Heavy and light chain mutations in an antibody against an antitoxin domain

The target is an Xre/MbcA/ParS-like toxin-binding domain-containing protein, an antitoxin from Thalassorhabdomicrobium marinisediminis; proteins of this kind typically neutralize a partner toxin.

Target sequence: MSEEAWAEARGPDSAGPLSQDQLLRLSGILGIYQSLELFFSKPMARDWLTKPNDGPLFGGLRPVDAALAGGLPMIVQIRDHVDALLQGN

The site combines helix and loop. Helices supply Phe39, Pro43, Met44, Asp47, Trp48, Leu85 and Leu86, a largely nonpolar surface with one acidic residue. Loops supply Phe40, Lys51, Asp54, Gly55, Pro56, Gly59, Gly60, Gly88 and Asn89, which are more polar and include both charges.

The binder is an antibody Fv, with one heavy and one light variable domain. Residues are numbered sequentially along each chain, not by an antibody scheme.

Starting design, heavy then light: VH: EVQLVESGGGLVQPGGSLRLSCAASGFTLSSYGMSWVRQAPGKGLEWVSVIRSGGRTEYADSVKGRFTISRHNSKNTLYLQMNSLRAEDTAVYYCARVEMLFLVWGQGTTVTVSS VL: DIVMTQSPSFLSASVGDRVTITCRASQGISGFLAWYQQKPGKAPKLLIYAADKLQSGVPSRFSGSGSGTEFTLTISSLQPEDFATYYCQQSYDWPPVTFGQGTKLEIK

This is the structural model for those sequences.
């Protein structure tokens, strides 16, 4: 994941040390990215995470923003969604 | 099974109005972006409008101010209100569920704008 | 808007031929390209998504390739039922979703 994507995902308070919750959320987002790379090229996997998505979990948000806002419960839902997508659902 | 069924097409005179409906089944319509795409006789596909899952709407310049996309969530139905119709609006109108990588299409309803 | 240009606009070929249709984007779209088949009086049918992923239920004679600005749809051995019009569609930057102008494929 590019430095720009990580910086954007962390938001305006990224100057300080990350909390355990922030680290878990970033770890979860990395896990989603790694799952997408099983199917997509690196640019597409990044673009999937950072482009607005009008699907059921995202409501027009970028998946990375949904994951950060919703925390670990949302990250689990996104992983389930990505697994279904990669299986051709 | 996901299905999209359009209705409400027909013959209308220039300057007239028509409301298209798209009944969705097999999924919750409000959870997805929904779009209208049209195809004039013998021509290609042209995007018309979208209502995003959050409710934000966007329109092609050719229809902006004349067409209104909306939905009724409890009826699981998408609408396109078409006002001030012109001959160039003659087309098959498709309802589409927006996926990030592709569209899921209905079967279309025909609108003919003619004197 | 991202302009999608297909070539050729019209193609005539024989059963068993290998057919290639190309689609060019006016700017980079990564791999956010879909291919559709449309038969007269029917809605478009998805063949390929993400440039090279075959949709479930689509015959393996169909394949897609490309990234960035240039993409191809290939039919490895043309069948009579492949007579149709083919469209590419970008989903990288929208609204608007934009389509190629179409390629009408006729069987000799």

In the starting model, the heavy chain covers the target's loop around Asp54 and Pro56: Arg52 forms a salt bridge with Asp54, the backbone of Gly33 hydrogen-bonds to the backbone of Asp54, and Ser31 and Tyr32 rest against Pro56. Heavy Leu101 meets the target's Phe40. The light chain covers the helical side, with Phe32 against Met44, Asp47 and Lys51, and Tyr92 against Lys51.

Every structure and outcome here is computed; nobody has made these antibodies or measured their binding.

Each variant below is compared with the best design so far, which at first is the starting design.

1. This variant combines heavy glycine 54 to aspartate (CDR-H2) with light glycine 31 to isoleucine (CDR-L1). It is predicted to bind far more weakly, so the starting design stays. Heavy Gly54 had no lasting contact, and light Gly31 only grazed the target's Met44. The variant has no reliable modelled placement, so its new contacts cannot be read. One possible reason is the added negative charge in CDR-H2, whose Arg52 pairs with the target's acidic Asp54, but the two mutations are not separated.

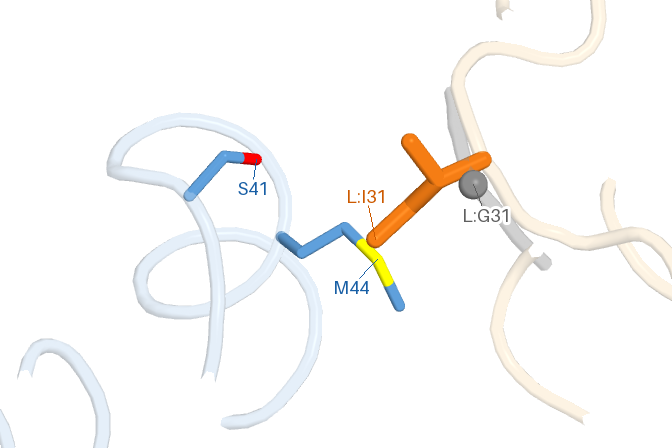
Light glycine 31 to isoleucine near the target's Ser41 and Met44, laid onto the earlier design's pose, with the old side chain gray, the new one orange and the target blue. In every panel, a dashed line is a polar contact in that particular model; the discussion ignores those that don't recur across predictions.

2. Here heavy tyrosine 32 becomes methionine (CDR-H1) and light serine 30 becomes valine (CDR-L1). The pair is expected to reduce affinity, and the best design so far is unchanged. Heavy Tyr32 lay against the target's Gly55 and Pro56, while light Ser30 made slight contact with Pro43, Met44 and Asp47. The model cannot settle how the variant docks. Methionine is nonpolar and could in principle still meet a proline, so the contacts do not explain the result.

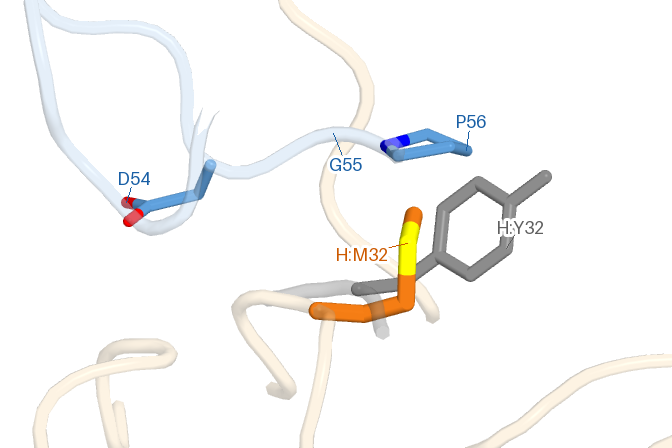
Heavy tyrosine 32 to methionine, with the target's Asp54, Gly55 and Pro56.

3. Two heavy-chain glycines change together: glycine 33 to leucine (CDR-H1) and glycine 54 to methionine (CDR-H2). Predicted binding is far weaker, and the mutations are dropped. Gly33 has no side chain, and its backbone bonded to the backbone of the target's Asp54; Gly54 had no steady partner. No dependable arrangement emerges for the variant. The likely problem is bulk where there had been none, though either position could be responsible.

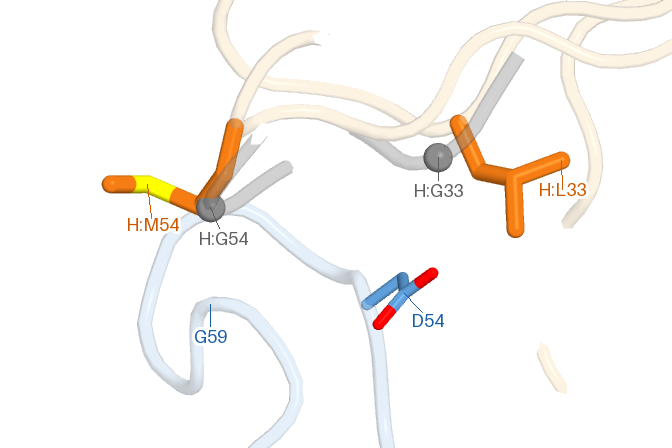
Heavy glycine 33 to leucine and glycine 54 to methionine, with the target's Asp54 and Gly59.

4. The mutations are heavy arginine 52 to tyrosine (CDR-H2) and light tyrosine 49 to valine (framework). Affinity is expected to fall sharply, leaving the starting design in place. Heavy Arg52 held the target's Asp54 through a salt bridge, and light Tyr49 sat against Phe39. The variant's pose is too uncertain to interpret. Tyrosine has no positive charge to offer an aspartate, which probably contributes, although the light-chain mutation may also matter.

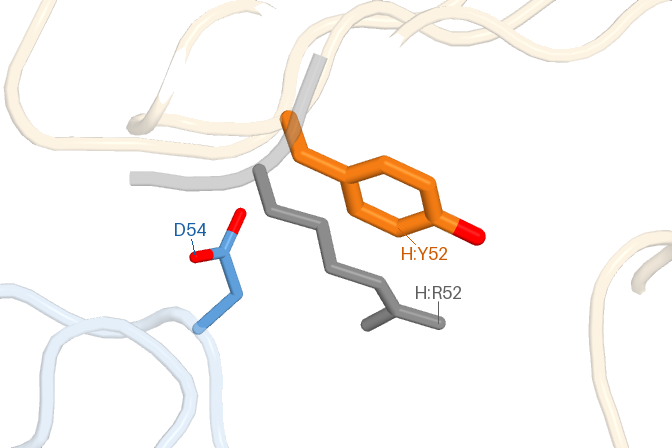
Heavy arginine 52 to tyrosine beside the target's Asp54.

5. Heavy leucine 101 to tyrosine (CDR-H3) is paired with light tyrosine 92 to methionine (CDR-L3). This variant is predicted to bind much more weakly and is not kept. Heavy Leu101 pressed against the target's Phe40; light Tyr92 lay along Lys51 and also bonded to it through its own backbone. Those contacts cannot be traced in the variant, which lacks a trustworthy pose. Placing a polar hydroxyl where leucine met a phenylalanine may be a poor fit, but the pair leaves the cause open.

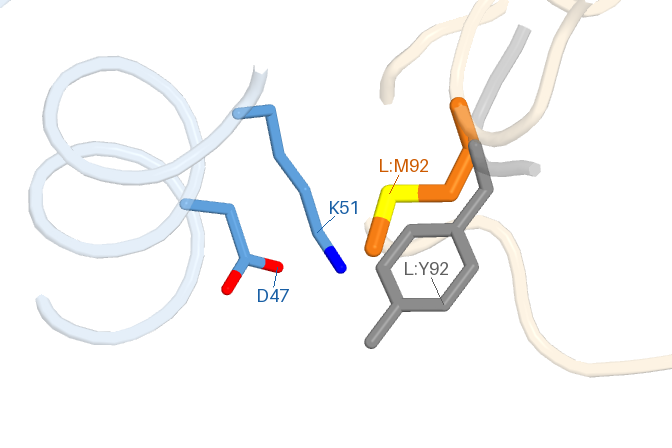
Light tyrosine 92 to methionine, with the target's Asp47 and Lys51.

6. A single mutation, heavy glycine 33 to asparagine (CDR-H1), is tested alone. It is expected to reduce affinity greatly, and the starting design remains the best so far. Before the change, the backbone of Gly33 bonded to the backbone of the target's Asp54. With asparagine, the model no longer commits to a placement. Because nothing else changed, the loss belongs to this position; the added side chain probably takes up room the close backbone contact needs.

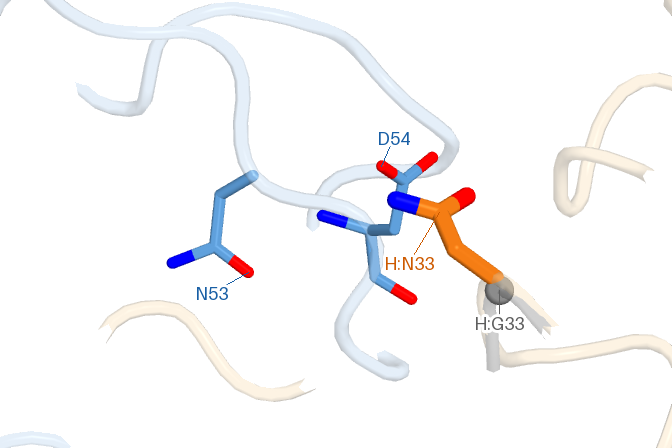
Heavy glycine 33 to asparagine near the target's Asn53 and Asp54, laid onto the earlier design's pose.

7. Heavy tyrosine 32 to lysine (CDR-H1) comes with light tyrosine 49 to isoleucine (framework). The prediction is much weaker binding, so neither mutation is carried forward. Heavy Tyr32 had covered the target's Gly55 and Pro56, and light Tyr49 had touched Phe39. The variant yields no clear docked arrangement. Lysine's charge gains little from a glycine and a proline, a plausible reason for the loss, and nearby Asp54 evidently does not rescue the pair.

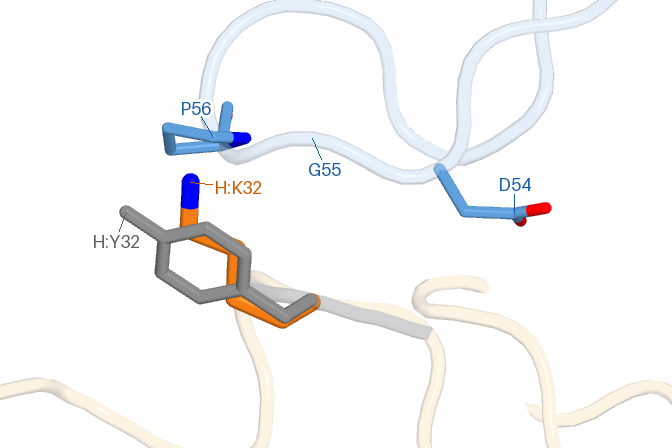
Heavy tyrosine 32 to lysine near the target's Asp54, Gly55 and Pro56, laid onto the earlier design's pose.

8. This variant has heavy leucine 101 to valine (CDR-H3) and light glycine 31 to serine (CDR-L1). It is predicted to bind far more weakly, and the best design so far stands. Heavy Leu101 filled space against the target's Phe40, while light Gly31 had only a fleeting contact with Met44. The variant's interface remains unresolved. Valine is nonpolar too but smaller, so it may fill that space less well; the serine cannot be excluded as a cause.

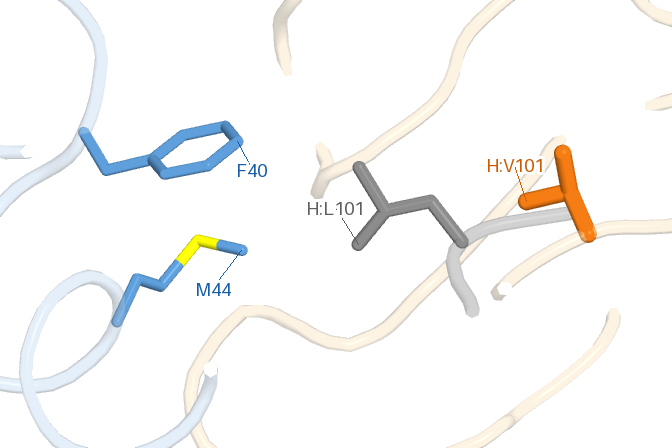
Heavy leucine 101 to valine near the target's Phe40 and Met44, laid onto the earlier design's pose.

9. Two light-chain mutations are combined: phenylalanine 32 to leucine (CDR-L1) and tyrosine 92 to glutamate (CDR-L3). Together they are expected to cut affinity heavily, so both are discarded. Phe32 lay against the target's Met44, Asp47 and Lys51, and Tyr92 met Lys51 through both its side chain and its backbone. The variant cannot be placed with confidence. Leucine is smaller than phenylalanine and lacks its aromatic ring, which may cost contact, but the pair does not show which mutation matters more.

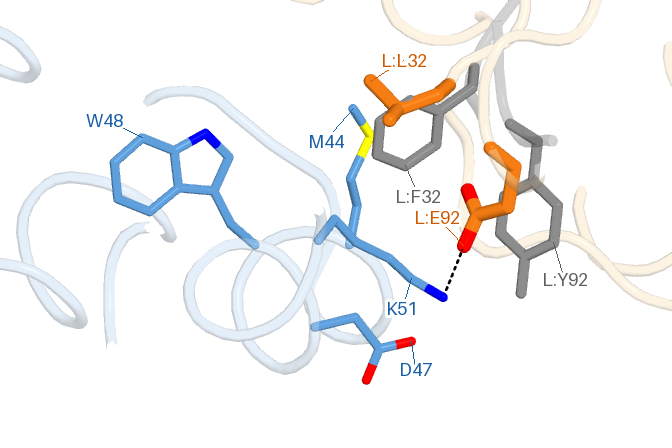
Light phenylalanine 32 to leucine and tyrosine 92 to glutamate, with the target's Met44, Asp47, Trp48 and Lys51.

10. In CDR-H3, heavy glutamate 99 becomes aspartate and heavy phenylalanine 102 becomes tyrosine. This variant is predicted to bind more tightly, and it becomes the best design so far. Neither original residue had a steady target contact. Asp99 still has none, and Tyr102 gains only a light touch on the target's Asn89. Tyrosine's hydroxyl may suit that polar neighbor, but such a small change in contacts does not account for the improvement.

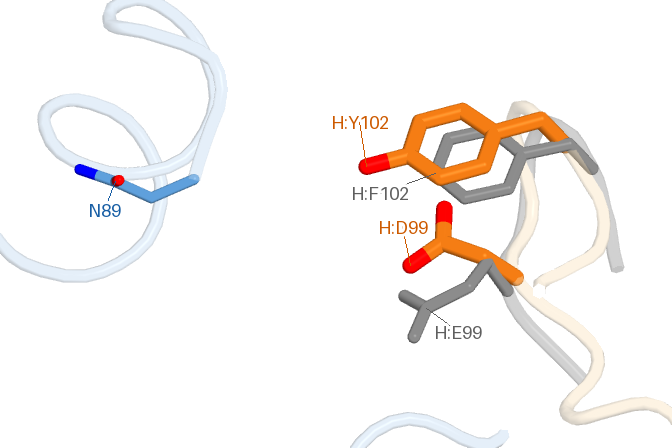
Heavy phenylalanine 102 to tyrosine and glutamate 99 to aspartate, with the target's Asn89.

11. Added to that design are heavy tyrosine 32 to valine (CDR-H1) and light tyrosine 49 to alanine (framework). The pair is expected to enhance affinity, and both mutations are carried forward. Heavy Tyr32 had touched the target's Pro56; Val32 meets both Gly55 and Pro56. Light Tyr49 had grazed Leu85 and Gly88, and Ala49 only grazes Leu86. Elsewhere, the side chain of heavy Ser53 now bonds to the backbone of Gly59, heavy Arg97 reaches Pro56, and heavy Asp99 reaches Leu85. A small nonpolar side chain may suit the glycine-proline patch, though the credit is shared.

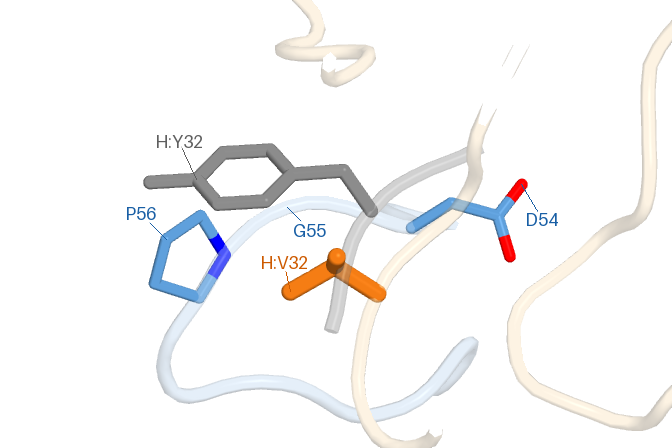
Heavy tyrosine 32 to valine, with the target's Asp54, Gly55 and Pro56.

12. The next mutations are heavy arginine 97 to glycine (CDR-H3) and light serine 30 to isoleucine (CDR-L1). Predicted binding drops by a large margin, and the previous best is retained. Heavy Arg97 had rested on the target's Pro56; light Ser30 had made faint contact with Pro43, Met44 and Asp47. No firm pose is available for comparison. Glycine removes the arginine side chain and whatever contact it made, a probable cost, while the isoleucine's share is unknown.

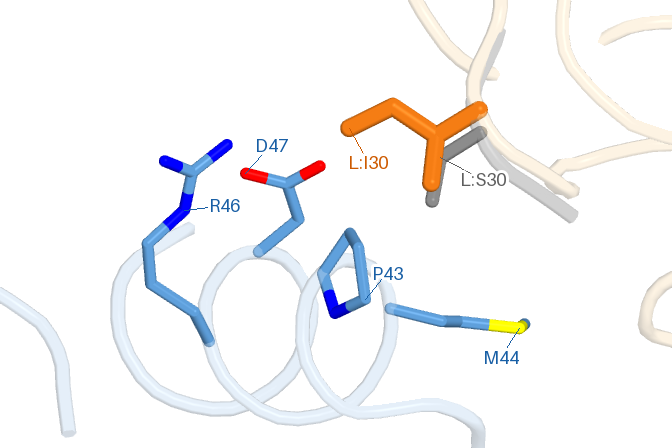
Light serine 30 to isoleucine near the target's Pro43, Met44, Arg46 and Asp47, laid onto the earlier design's pose.

13. Light phenylalanine 32 to tyrosine (CDR-L1) is tried alone. The variant is predicted to bind far more weakly and is rejected. Phe32 had lain against the target's Met44, Asp47 and Trp48. Tyr32 keeps the first two and gains side-chain hydrogen bonds to the backbones of Met44 and Trp48. Yet contacts disappear elsewhere: heavy Asp99 with Leu85, heavy Met100 with Asn53, and light Ala50 with Met44. The added polar hydroxyl may disturb this largely nonpolar region, so local hydrogen bonds do not guarantee a better prediction overall.

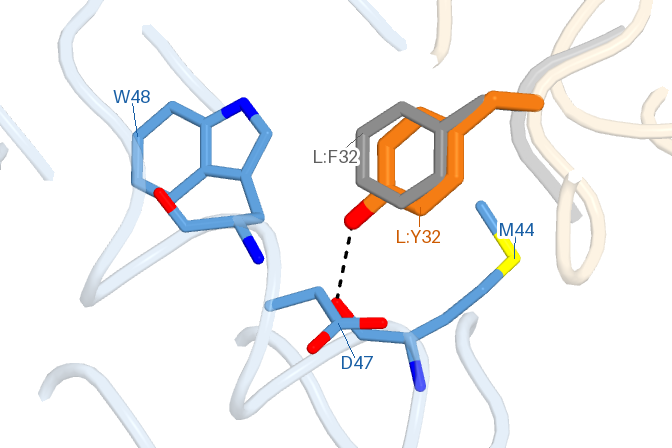
Light phenylalanine 32 to tyrosine, with the target's Met44, Asp47 and Trp48.

14. Heavy valine 32 returns to tyrosine (CDR-H1), alongside heavy valine 98 to isoleucine (CDR-H3). This combination is expected to reduce affinity, so Val32 and Val98 stay. Tyr32 meets the target's Pro56 but no longer Gly55, and Ile98 makes only slight contact with Asp54, where Val98 had also brushed Gly55. Contacts of heavy Ser53 with Gly59, Arg97 with Pro56 and Asp99 with Leu85 are lost as well. The larger side chains may fit less well here, but their effects are not separated.

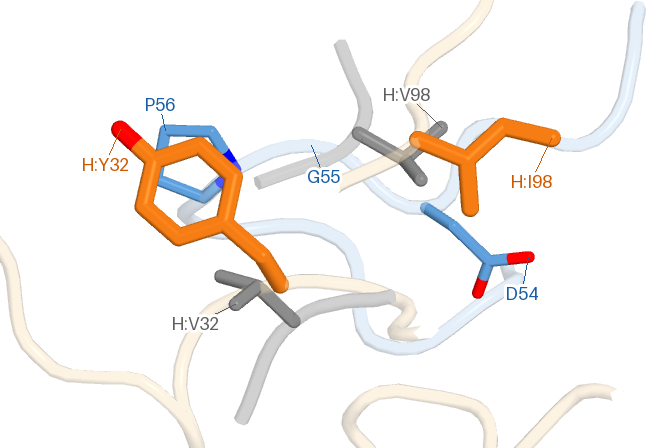
Heavy valine 32 to tyrosine and valine 98 to isoleucine, with the target's Asp54, Gly55 and Pro56.

15. Two CDR-H1 mutations on the heavy chain follow: serine 31 to alanine and glycine 33 to aspartate. The variant is predicted to bind more weakly, and the best design so far does not change. Ala31 keeps the light contact that Ser31 had with this loop. Asp33, however, sits close to the target's Asp54 in place of the former backbone bond. Also gone are heavy Val32's contact with Gly55, Arg52's packing against Asp54 and Ser53's backbone hydrogen bond to Asp54. Repulsion between two negative charges is the likeliest reason.

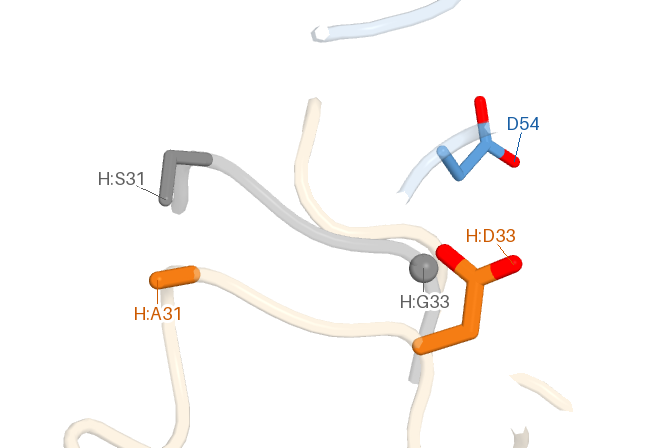
Heavy serine 31 to alanine and glycine 33 to aspartate, with the target's Asp54.

16. Heavy leucine 101 to glutamate (CDR-H3) is joined by light glycine 31 to tryptophan (CDR-L1). A steep loss of affinity is expected, and neither mutation is kept. Heavy Leu101 had been in contact with the target's Phe40 and Leu85, while light Gly31 barely met Met44. The model offers no stable view of the variant. A negative charge is poorly suited to a phenylalanine and a leucine, which may explain much of the loss, though the bulky tryptophan could contribute.

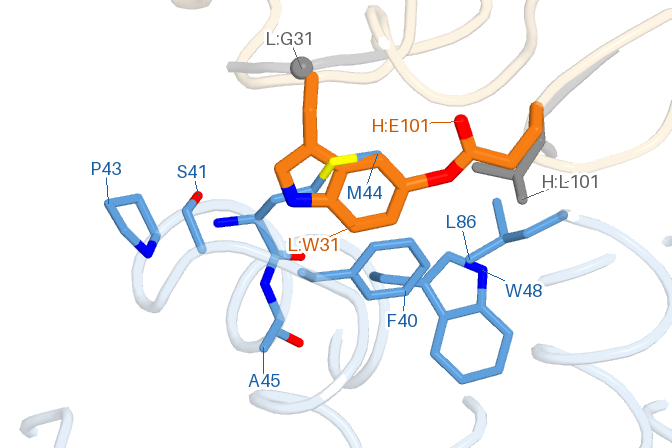
Heavy leucine 101 to glutamate and light glycine 31 to tryptophan near the target's Phe40, Met44, Trp48 and Leu86, laid onto the earlier design's pose.

17. Light alanine 50 to valine (CDR-L2) is a single mutation. It is predicted to bind more tightly and becomes the new best design. Val50 still lies against the target's Met44, as Ala50 did. Around it, heavy Leu101 gains Leu86, light Phe32 gains Phe40, and light Tyr92 gains a hydrogen bond to Asp47. In exchange, heavy Ser53 loses its backbone bond to Asp54 and its contacts with Gly59. A slightly larger nonpolar side chain probably suits Met44 better.

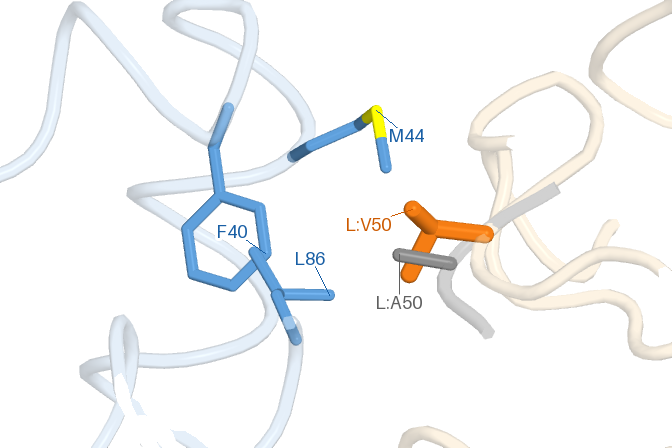
Light alanine 50 to valine, with the target's Phe40, Met44 and Leu86.

The overall best is this last variant, with heavy Val32, Asp99 and Tyr102 and light Ala49 and Val50. It is predicted to bind far more tightly than the starting design, and its modelled interface is confident.

Final design, heavy then light: VH: EVQLVESGGGLVQPGGSLRLSCAASGFTLSSVGMSWVRQAPGKGLEWVSVIRSGGRTEYADSVKGRFTISRHNSKNTLYLQMNSLRAEDTAVYYCARVDMLYLVWGQGTTVTVSS VL: DIVMTQSPSFLSASVGDRVTITCRASQGISGFLAWYQQKPGKAPKLLIAVADKLQSGVPSRFSGSGSGTEFTLTISSLQPEDFATYYCQQSYDWPPVTFGQGTKLEIK

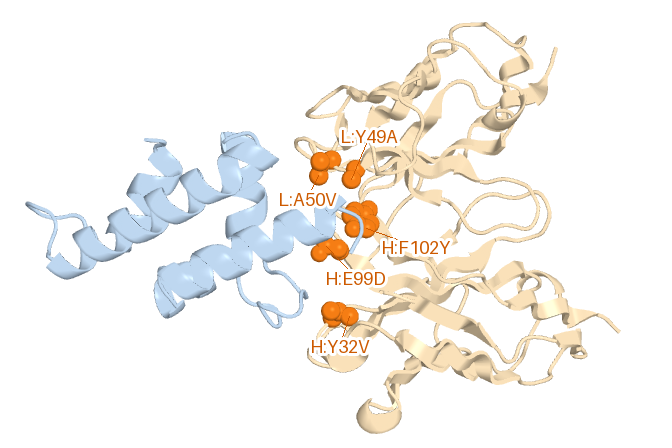
The whole final complex, with the target pale blue, the binder pale orange and the side chains that differ from the start shown as orange spheres.

What this target wants from a binder

The predictions favor a heavy chain that treats the Asp54 loop as a tight, acidic surface. Position 33 should stay glycine: asparagine alone was costly, and leucine and aspartate also failed in pairs. Position 52 favors arginine, whose positive charge answers Asp54. At position 32, small, nonpolar valine looks best against Gly55 and Pro56, although every test there included a second mutation. Arginine 97 also seems worth keeping.

Against Phe40, Leu85 and Leu86, heavy position 101 favors leucine; tyrosine, valine and glutamate all accompanied large predicted losses, always with a partner mutation. Tyrosine at heavy 102 is favored alongside Asp99, and in the final model its side chain bonds to the backbone of Leu85.

On the light chain, position 32 wants phenylalanine: even tyrosine, tested alone, was much worse. Position 50 favors valine over alanine against Met44. Tyrosine 92 is best kept, as it contacts Asp47 and Lys51, and serine 30, which bonds to Asp47 in the final model, is a sensible residue to leave alone. Glycine 31 tolerated no tested replacement, though none was tested alone.

What to avoid, then, is negative charge near Asp54 or against the nonpolar patch, and any side chain at heavy 33. These remain lessons about predictions, and only experiments could show whether any of these designs binds.